# Side-chain changes in a minibinder against an HxlR-type helix-turn-helix protein

A protein surface rich in lysine and arginine poses a chemical problem: its flexible, charged side chains are well solvated, and a binder must compensate for the water it displaces. The site considered here, on an HTH hxlR-type domain-containing protein from Candidatus Marsarchaeota, mixed such residues with polar and hydrophobic ones across helices, strands and loops.

Target sequence: MLRRRRRGGRVECPLQSMIAKVSKKWSLLVLNQIGIHGEANYNKILRELGGISPKSLADTLKELQNMGLIARSVNDRTPLRVRYTLTENGKSLRSAIIPLLEWAAQATHHTECPILDRRPR

Starting minibinder, 83 residues: MSELARIFFELLREALLEAARRKGLSEEEAERIVEDFRREVEEGRLDEEFMLAMVISFGEDNPRYKKGVSKAVRLYKKVKAAQ

Here is the predicted structure of the unmutated complex.
């Protein structure tokens, strides 16, 4: 059961707020890109998602992390490496959007896109 | 804004401008992105650990940032050890 909150003199449903956050232009695409690779760093995601700006990606990663959907890890050896991975909640959300991605691929009659996870039919 | 956050931002500023230009953004758009990012840092919405992660990621893929990344990592460890 979702708790209702008041912000700026209006009432917002927490489910509506959550959906709005994950429905932002880049949120699901960034989440999916991390899931496809199992792990990814900032610059890899930036290169793979055409049209995303450096700031939009940084904001998106921060939001996804704050929502508990992705985790950031840093090794403690030289050279340092940074990786983003999906949390269990992130994996659950990605599973829920896969039918949407499959629908989009079918609707456009194409399967050659960085956001698609190529698997046996 | 902490001294550490300011130093990380200065390192990121050039990398962000380069990334924006590579995406085909105008100089004005690139500068606006950097200014918006600076405001987020000043307002405390980007923590130092997240900024360090960005610095490291740019250094992994572009050797010209290697020296700055090494300096940033040493500084971060020094500051955190003193806390």
């Amino acid at each position: 059961m979702l708790r209702r909150r008041r912000r700026g003199g209006r009432v917002e449903c927490p489910l509506q707020s959550m959906i709005a956050k994950v429905s932002k232009k880049w949120s699901l695409l960034v989440l999916n890109q991390i899931g496809i690779h199992g792990e990814a760093n900032y610059n890899k995601i930036l290169r793979e998602l055409g049209g995303i700006s450096p700031k939009s990606l940084a904001d998106t990663l921060k939001e996804l992390q704050n929502m508990g959907l992705i985790a950031r890890s840093v090794n403690d050896r030289t050279p340092l490496r940074v990786r983003y991975t999906l949390t269990e909640n992130g994996k659950s959300l990605r599973s829920a959007i896969i039918p949407l991605l499959e629908w989009a691929a079918q609707a456009t009659h194409h399967t050659e896109c960085p956001i698609l996870d190529r698997r046996p039919r | 804004m902490s001294e550490l956050a300011r130093i990380f931002f200065e390192l990121l500023r050039e990398a962000l401008l380069e990334a924006a230009r590579r995406k085909g953004l105008s100089e004005e758009e690139a500068e606006r992105i950097v200014e918006d990012f600076r405001r987020e840092v000043e307002e405390g919405r980007l923590d130092e650990e997240f900024m360090l992660a960005m610095v490291i990621s740019f250094g992994e893929d572009n050797p010209r940032y290697k020296k700055g990344v090494s300096k940033a990592v040493r500084l971060y460890k020094k500051v955190k050890a003193a806390q």

All structures and shifts in binding were computed, and none was checked by experiment. Each round altered the template, meaning the best design up to that point.

## Round 1: I33Y, S57L and F58M

The variant combining I33Y in binder helix 2 with S57L and F58M in helix 3 was predicted to perform worse than the starting design. Neither could be placed reliably on the target, so contacts offered no explanation. The starting design remained the template.

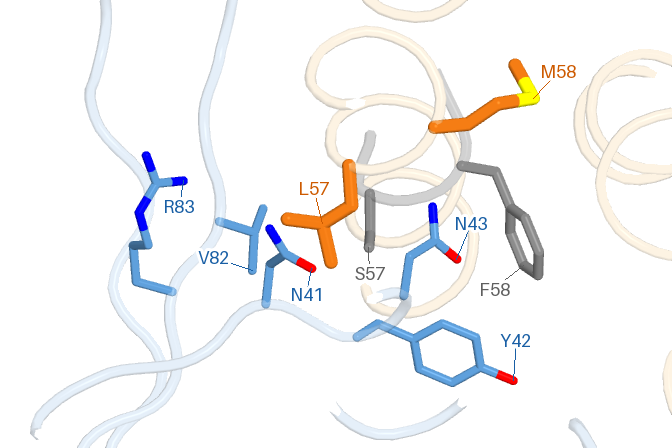
S57L and F58M near target N41, Y42 and N43, with old side chains gray, new ones orange and target residues blue. Throughout, dashed lines are the polar contacts of just the one model drawn; the description keeps to bonds found in a majority of the models.

## Round 2: K23R

Incorporating K23R in helix 1 was predicted to boost affinity. A credible binding arrangement emerged, with the arginine hydrogen-bonded to the backbone of target I52. Its guanidinium group may have engaged that carbonyl more readily than lysine could. This variant became the template.

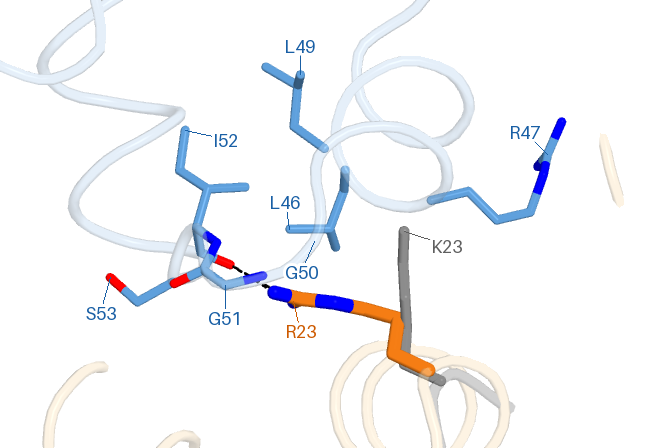
K23R near target G50, G51 and I52, with the old binder laid onto the new pose.

## Round 3: A19K

For modelled binding, A19K in helix 1 was detrimental. Alanine had grazed target N43 and L46, whereas lysine found no steady partner. Binder S57 gained packing against target N43, but contacts with target I52, P54 and K55 disappeared, suggesting that the long side chain unsettled this arrangement. The template was kept.

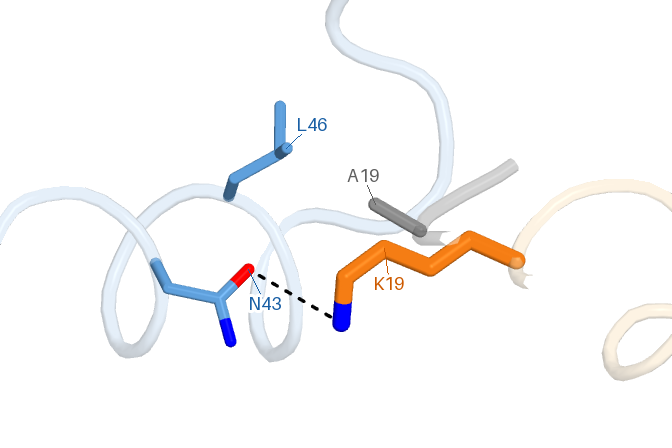
A19K beside target N43 and L46.

## Round 4: S57D

The S57D variant's affinity was estimated to be far lower than the template's. This helix 3 serine had nestled against target N41 and Y42, hydrogen-bonding to N41 and the backbone of Y42 and N43. With aspartate, no reliable complex formed in the model, plausibly because a larger, charged group lacking a hydroxyl donor did not suit so close a fit.

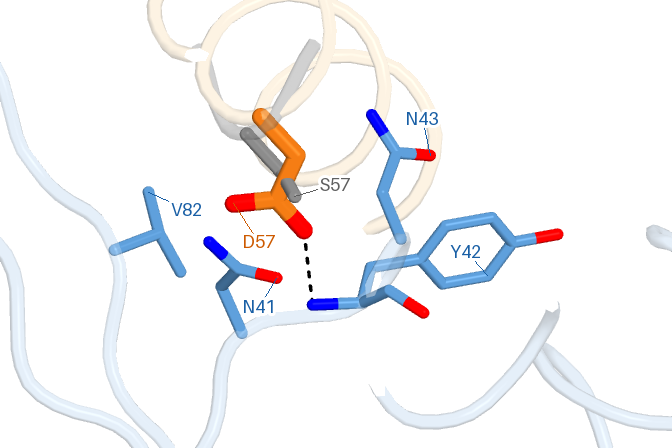
S57D beside target N41, Y42 and N43.

## Round 5: F58Y

With F58Y in helix 3, recognition of the target was expected to deteriorate. Phenylalanine had rested against target Y42 and N43, while tyrosine only brushed N43. Contacts gained elsewhere with target R72 and N43 came with lost packing at K55, A58 and V82, so accommodating the hydroxyl may have shifted the helix.

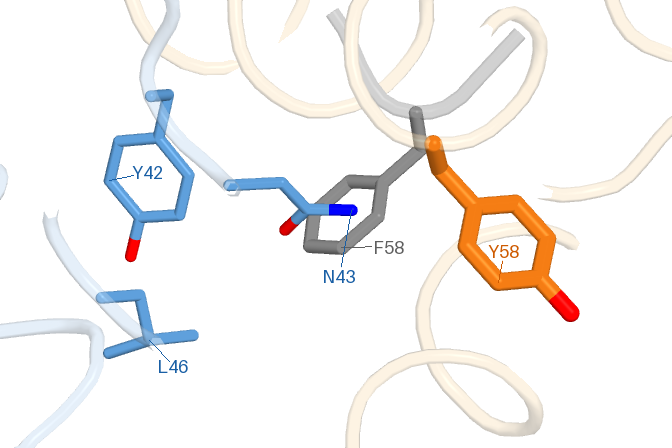
F58Y near target Y42, N43 and L46.

## Round 6: F50Y

Against the target, the F50Y variant was predicted to perform worse than the template. The helix 3 phenylalanine had lain against target Y42, A58 and L61, and tyrosine left the binder's placement uncertain. There may have been no room for a still larger side chain.

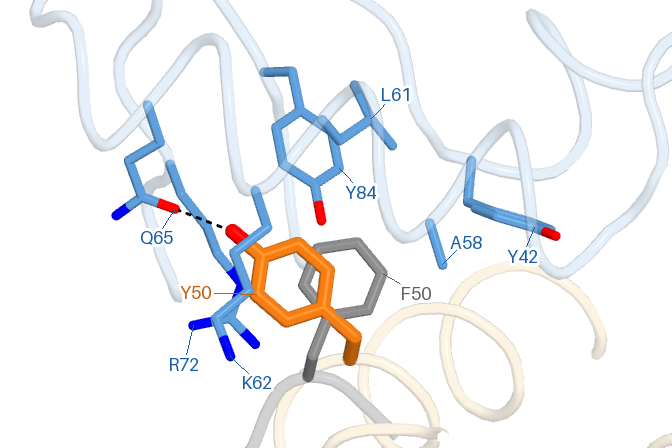
F50Y among target Y42, A58, L61 and K62.

## Round 7: R23F

Introducing R23F was predicted to reduce affinity sharply. Phenylalanine could not supply the arginine's hydrogen bond to the backbone of target I52, which may explain why no dependable binding arrangement remained.

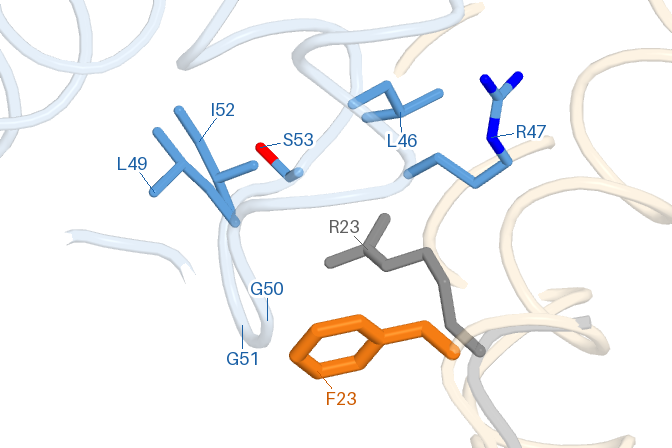
R23F near target G50, G51 and I52, with the variant laid onto the earlier design's pose.

## Round 8: R23E

For predicted binding, R23E was strongly detrimental, and the complex again became ill-defined. Glutamate was polar but offered no donor to the carbonyl of target I52. Together with the lysine and phenylalanine results, this suggested that the template relied on arginine's reach and hydrogen-bonding geometry.

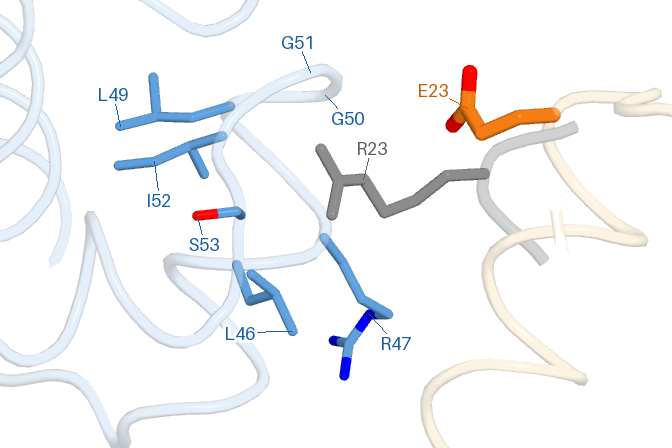
R23E near target R47, G50 and I52.

## Round 9: R23Q, F50G and E60D

With R23Q, F50G and E60D together, affinity was estimated to be far below the template's. Binder E60, in helix 3, had formed a hydrogen bond with target N41, a salt bridge with R83 and packing with R81. Shortening it while also replacing binder R23 and F50 left no trustworthy placement, and the effects could not be separated.

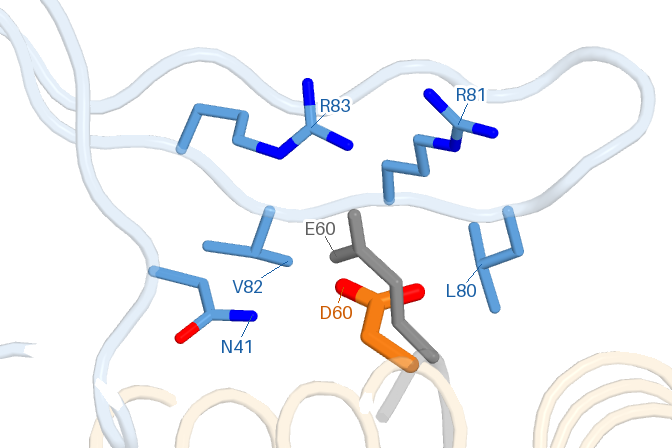
E60D beside target N41, R81 and R83.

## Round 10: E40Q, A53I and M54I

Recognition was expected to deteriorate greatly with E40Q, A53I and M54I. Binder E40 in helix 2 had formed a salt bridge with target K55. In helix 3, A53 had met target R72 and V82, and binder M54 had met target Y42. Lost charge or β-branched bulk could each have explained the variant's uncertain position.

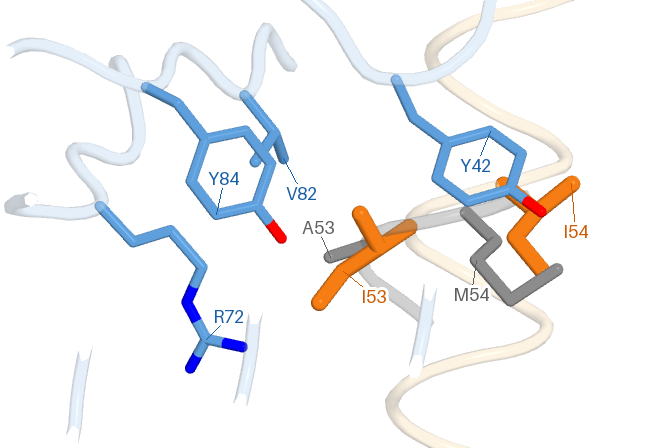
A53I and M54I near target Y42, R72 and V82.

## Round 11: F37E

The F37E variant performed far worse than the template in the predictions. The helix 2 ring had leaned on target P54 and K55, and no convincing complex survived its replacement. Any attraction between glutamate and the lysine apparently did not offset the lost nonpolar packing. The template still carried only K23R.

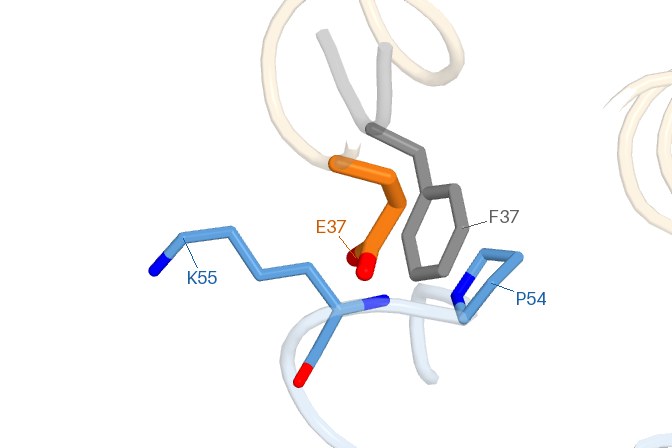
F37E beside target P54 and K55.

## Round 12: F50S

Incorporating F50S was predicted to boost affinity greatly. Serine gave up the ring's packing against target Y42, A58 and L61, and only skimmed A58 and K62. However, the backbones of binder R45 and E49 gained hydrogen bonds to target K55 and R72, respectively, and binder S57 settled against target N43.

Binder R23 lost its bond to target I52, and binder I33 and F37 lost packing against target P54 and K55, respectively. Removing the ring probably let the binder seat itself differently, a reminder that a side chain in contact is not necessarily helping. This variant became the template.

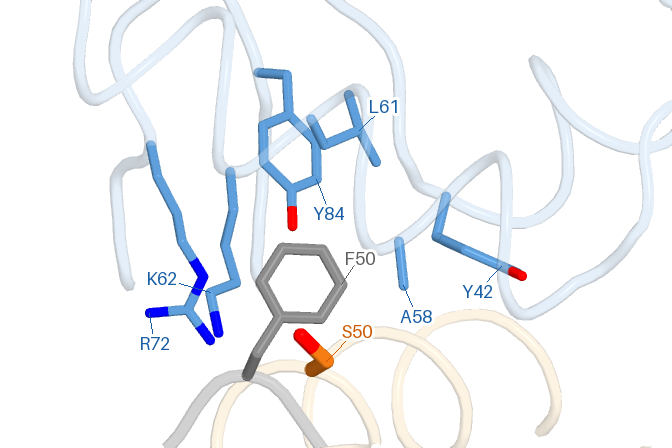
F50S among target Y42, A58, L61 and K62.

## Round 13: A15N, A19K and A53E

For modelled binding, the combination of A15N, A19K and A53E was beneficial. In helix 1, where neither alanine had held a steady contact, N15 hydrogen-bonded to target N43, while binder K19 lay along target L46 and bonded to the backbone of L46, L49 and I52. Binder A53 had touched only target V82; glutamate added packing against target Y42 and Y84, a hydrogen bond to Y84 and a salt bridge with R72.

Elsewhere, binder S50 gained a hydrogen bond to target K62, while binder E49 lost its bond to target R72. No single change could be credited. A19K had been unfavorable alone in round 3, so its role presumably depended on F50S or the accompanying changes. All three were carried forward.

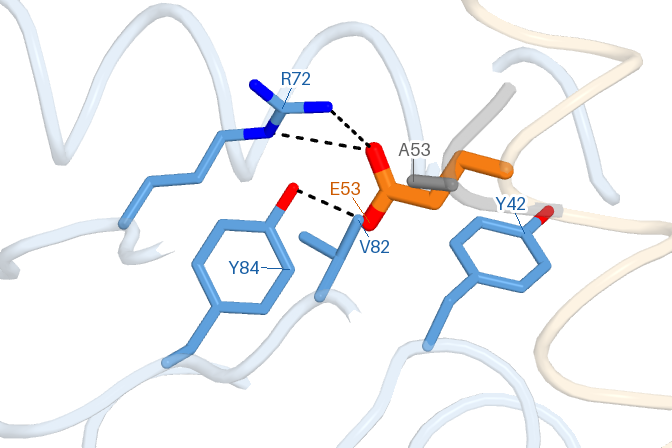
A53E among target Y42, R72, V82 and Y84.

## Round 14: L16I, R45Y and D47W

The affinity of the L16I, R45Y and D47W variant was estimated to be far lower than the template's. Binder L16 had rested on target P54, while the binder's loop residues R45 and D47 had engaged target K55 and K62. The variant could not be positioned with confidence. Tryptophan necessarily removed the salt bridge to K62, although the other changes may also have contributed.

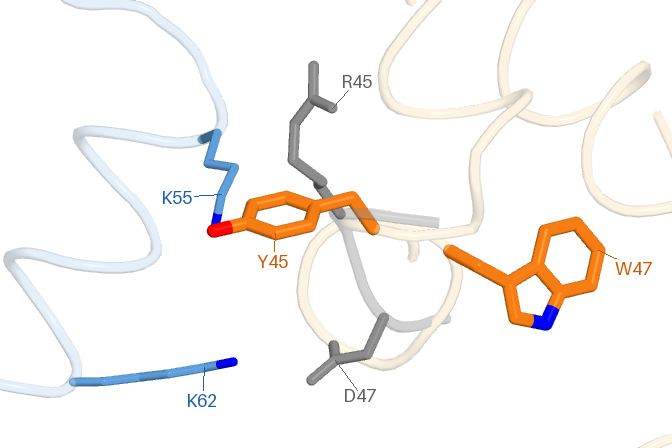
R45Y and D47W near target K55 and K62, with the variant laid onto the earlier design's pose.

## Round 15: D61Q

With D61Q in helix 3, recognition was expected to deteriorate severely. Aspartate had hydrogen-bonded to target N43 and paired with R47, whereas neutral glutamine only grazed N43. The binder shifted, and its N15, L16 and K19 lost contacts, suggesting that the carboxylate had also helped hold helix 1 in place.

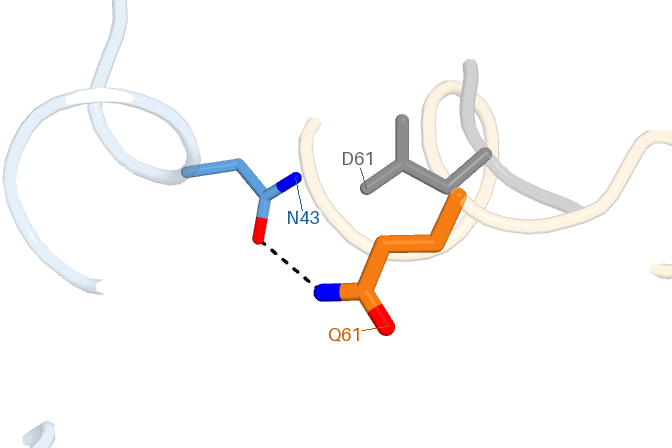
D61Q beside target N43, with the old binder laid onto the new pose.

## Round 16: E49K, F58L and D61E

The variant carrying E49K, F58L and D61E was predicted to perform worse than the template. Binder position 49 lost a marginal contact with target R72, and position 58 remained peripheral. Glutamate at 61 kept the salt bridge to target R47 but lost the contacts with N43. Aspartate's shorter length may therefore have mattered, though this change was not isolated.

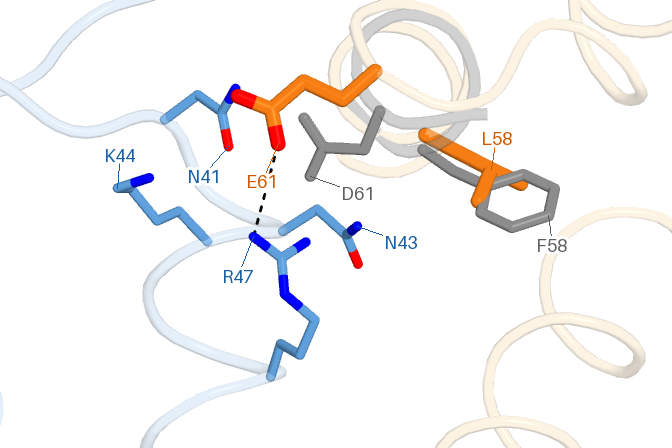
D61E and F58L near target N43 and R47.

## Round 17: M54R

Introducing M54R was predicted to reduce affinity greatly. Methionine had fitted against target Y42 and P54, and arginine left no well-defined complex. Burying a charge against those rings, on an already basic surface, was a likely cause.

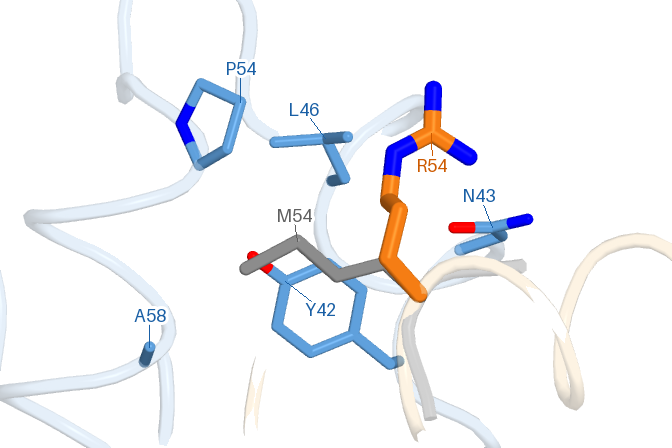
M54R near target Y42 and P54.

## Round 18: I56Y

For computed binding, I56Y in helix 3 was strongly detrimental. Tyrosine kept isoleucine's contact with target L80, bonded to its backbone and reached P79, and binder E49 gained a salt bridge with target R72. Yet binder N15, L16 and K19 lost interactions with target N43, P54 and L46. The gains apparently came at the expense of helix 1.

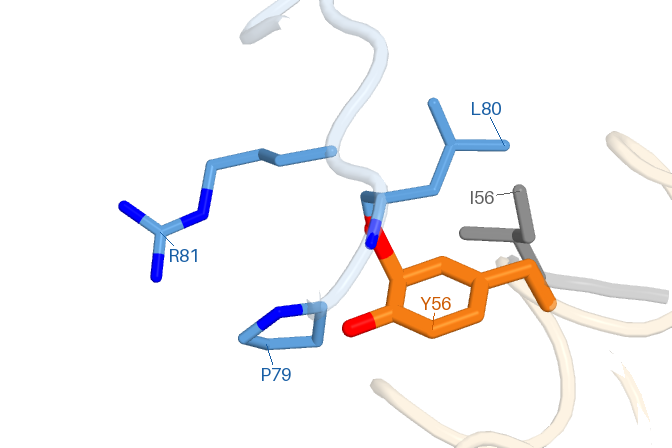
I56Y beside target P79, L80 and R81.

## Round 19: S50T

The S50T variant's affinity was estimated to be close to the template's. Threonine made only light contact with target A58, and target K62 lost both the serine's hydrogen bond and its salt bridge with binder D47. Those interactions may thus have contributed little. Serine was retained.

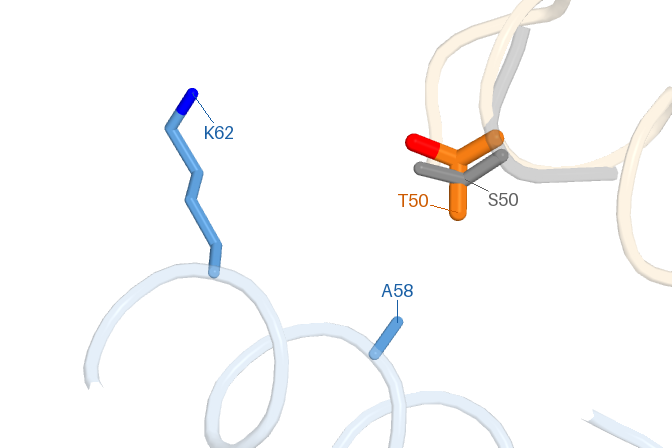
S50T near target A58 and K62.

## What the predictions favored

The best design came from round 13 and carried A15N, A19K, K23R, F50S and A53E. It was predicted to bind far better than the starting design, with a confidently modelled interface.

Final sequence: MSELARIFFELLRENLLEKARRRGLSEEEAERIVEDFRREVEEGRLDEESMLEMVISFGEDNPRYKKGVSKAVRLYKKVKAAQ

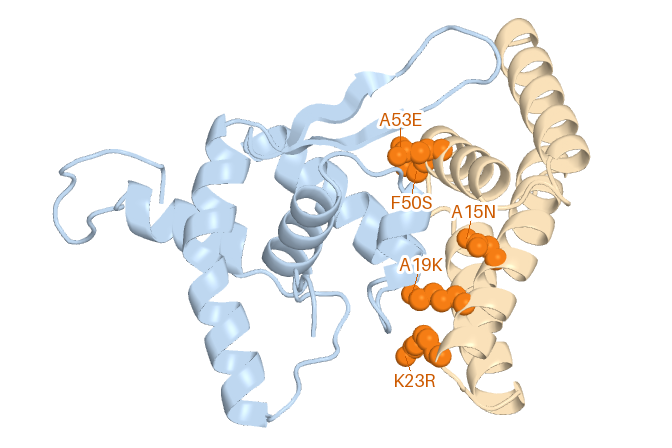
The final complex, with the target pale blue, the binder pale orange and side chains differing from the start as orange spheres.

The predictions favored an interface centered on binder helix 3, with carboxylates at E53, E60 and D61 facing target R72, R83 and R47, respectively. They also favored a small hydroxyl side chain at 57 against target N41 to N43, nonpolar methionine at 54 against target Y42 and P54, isoleucine over tyrosine at 56, and serine or threonine at 50.

Helix 1 supplied hydrogen bonds through N15 and K19. Binder R23 ended against target G50, although its alternatives had been tested only before F50S. Binder L16 and F37 provided nonpolar cover for target P54, while the loop before helix 3 met target K55 and K62.

The predictions disfavored aromatic bulk at binder positions 50 and 56, tyrosine at 58, the charges tried at 37, 54 and 57, and neutral glutamine at 61. Overall, they rewarded side chains that let helices 1 and 3 engage the target together.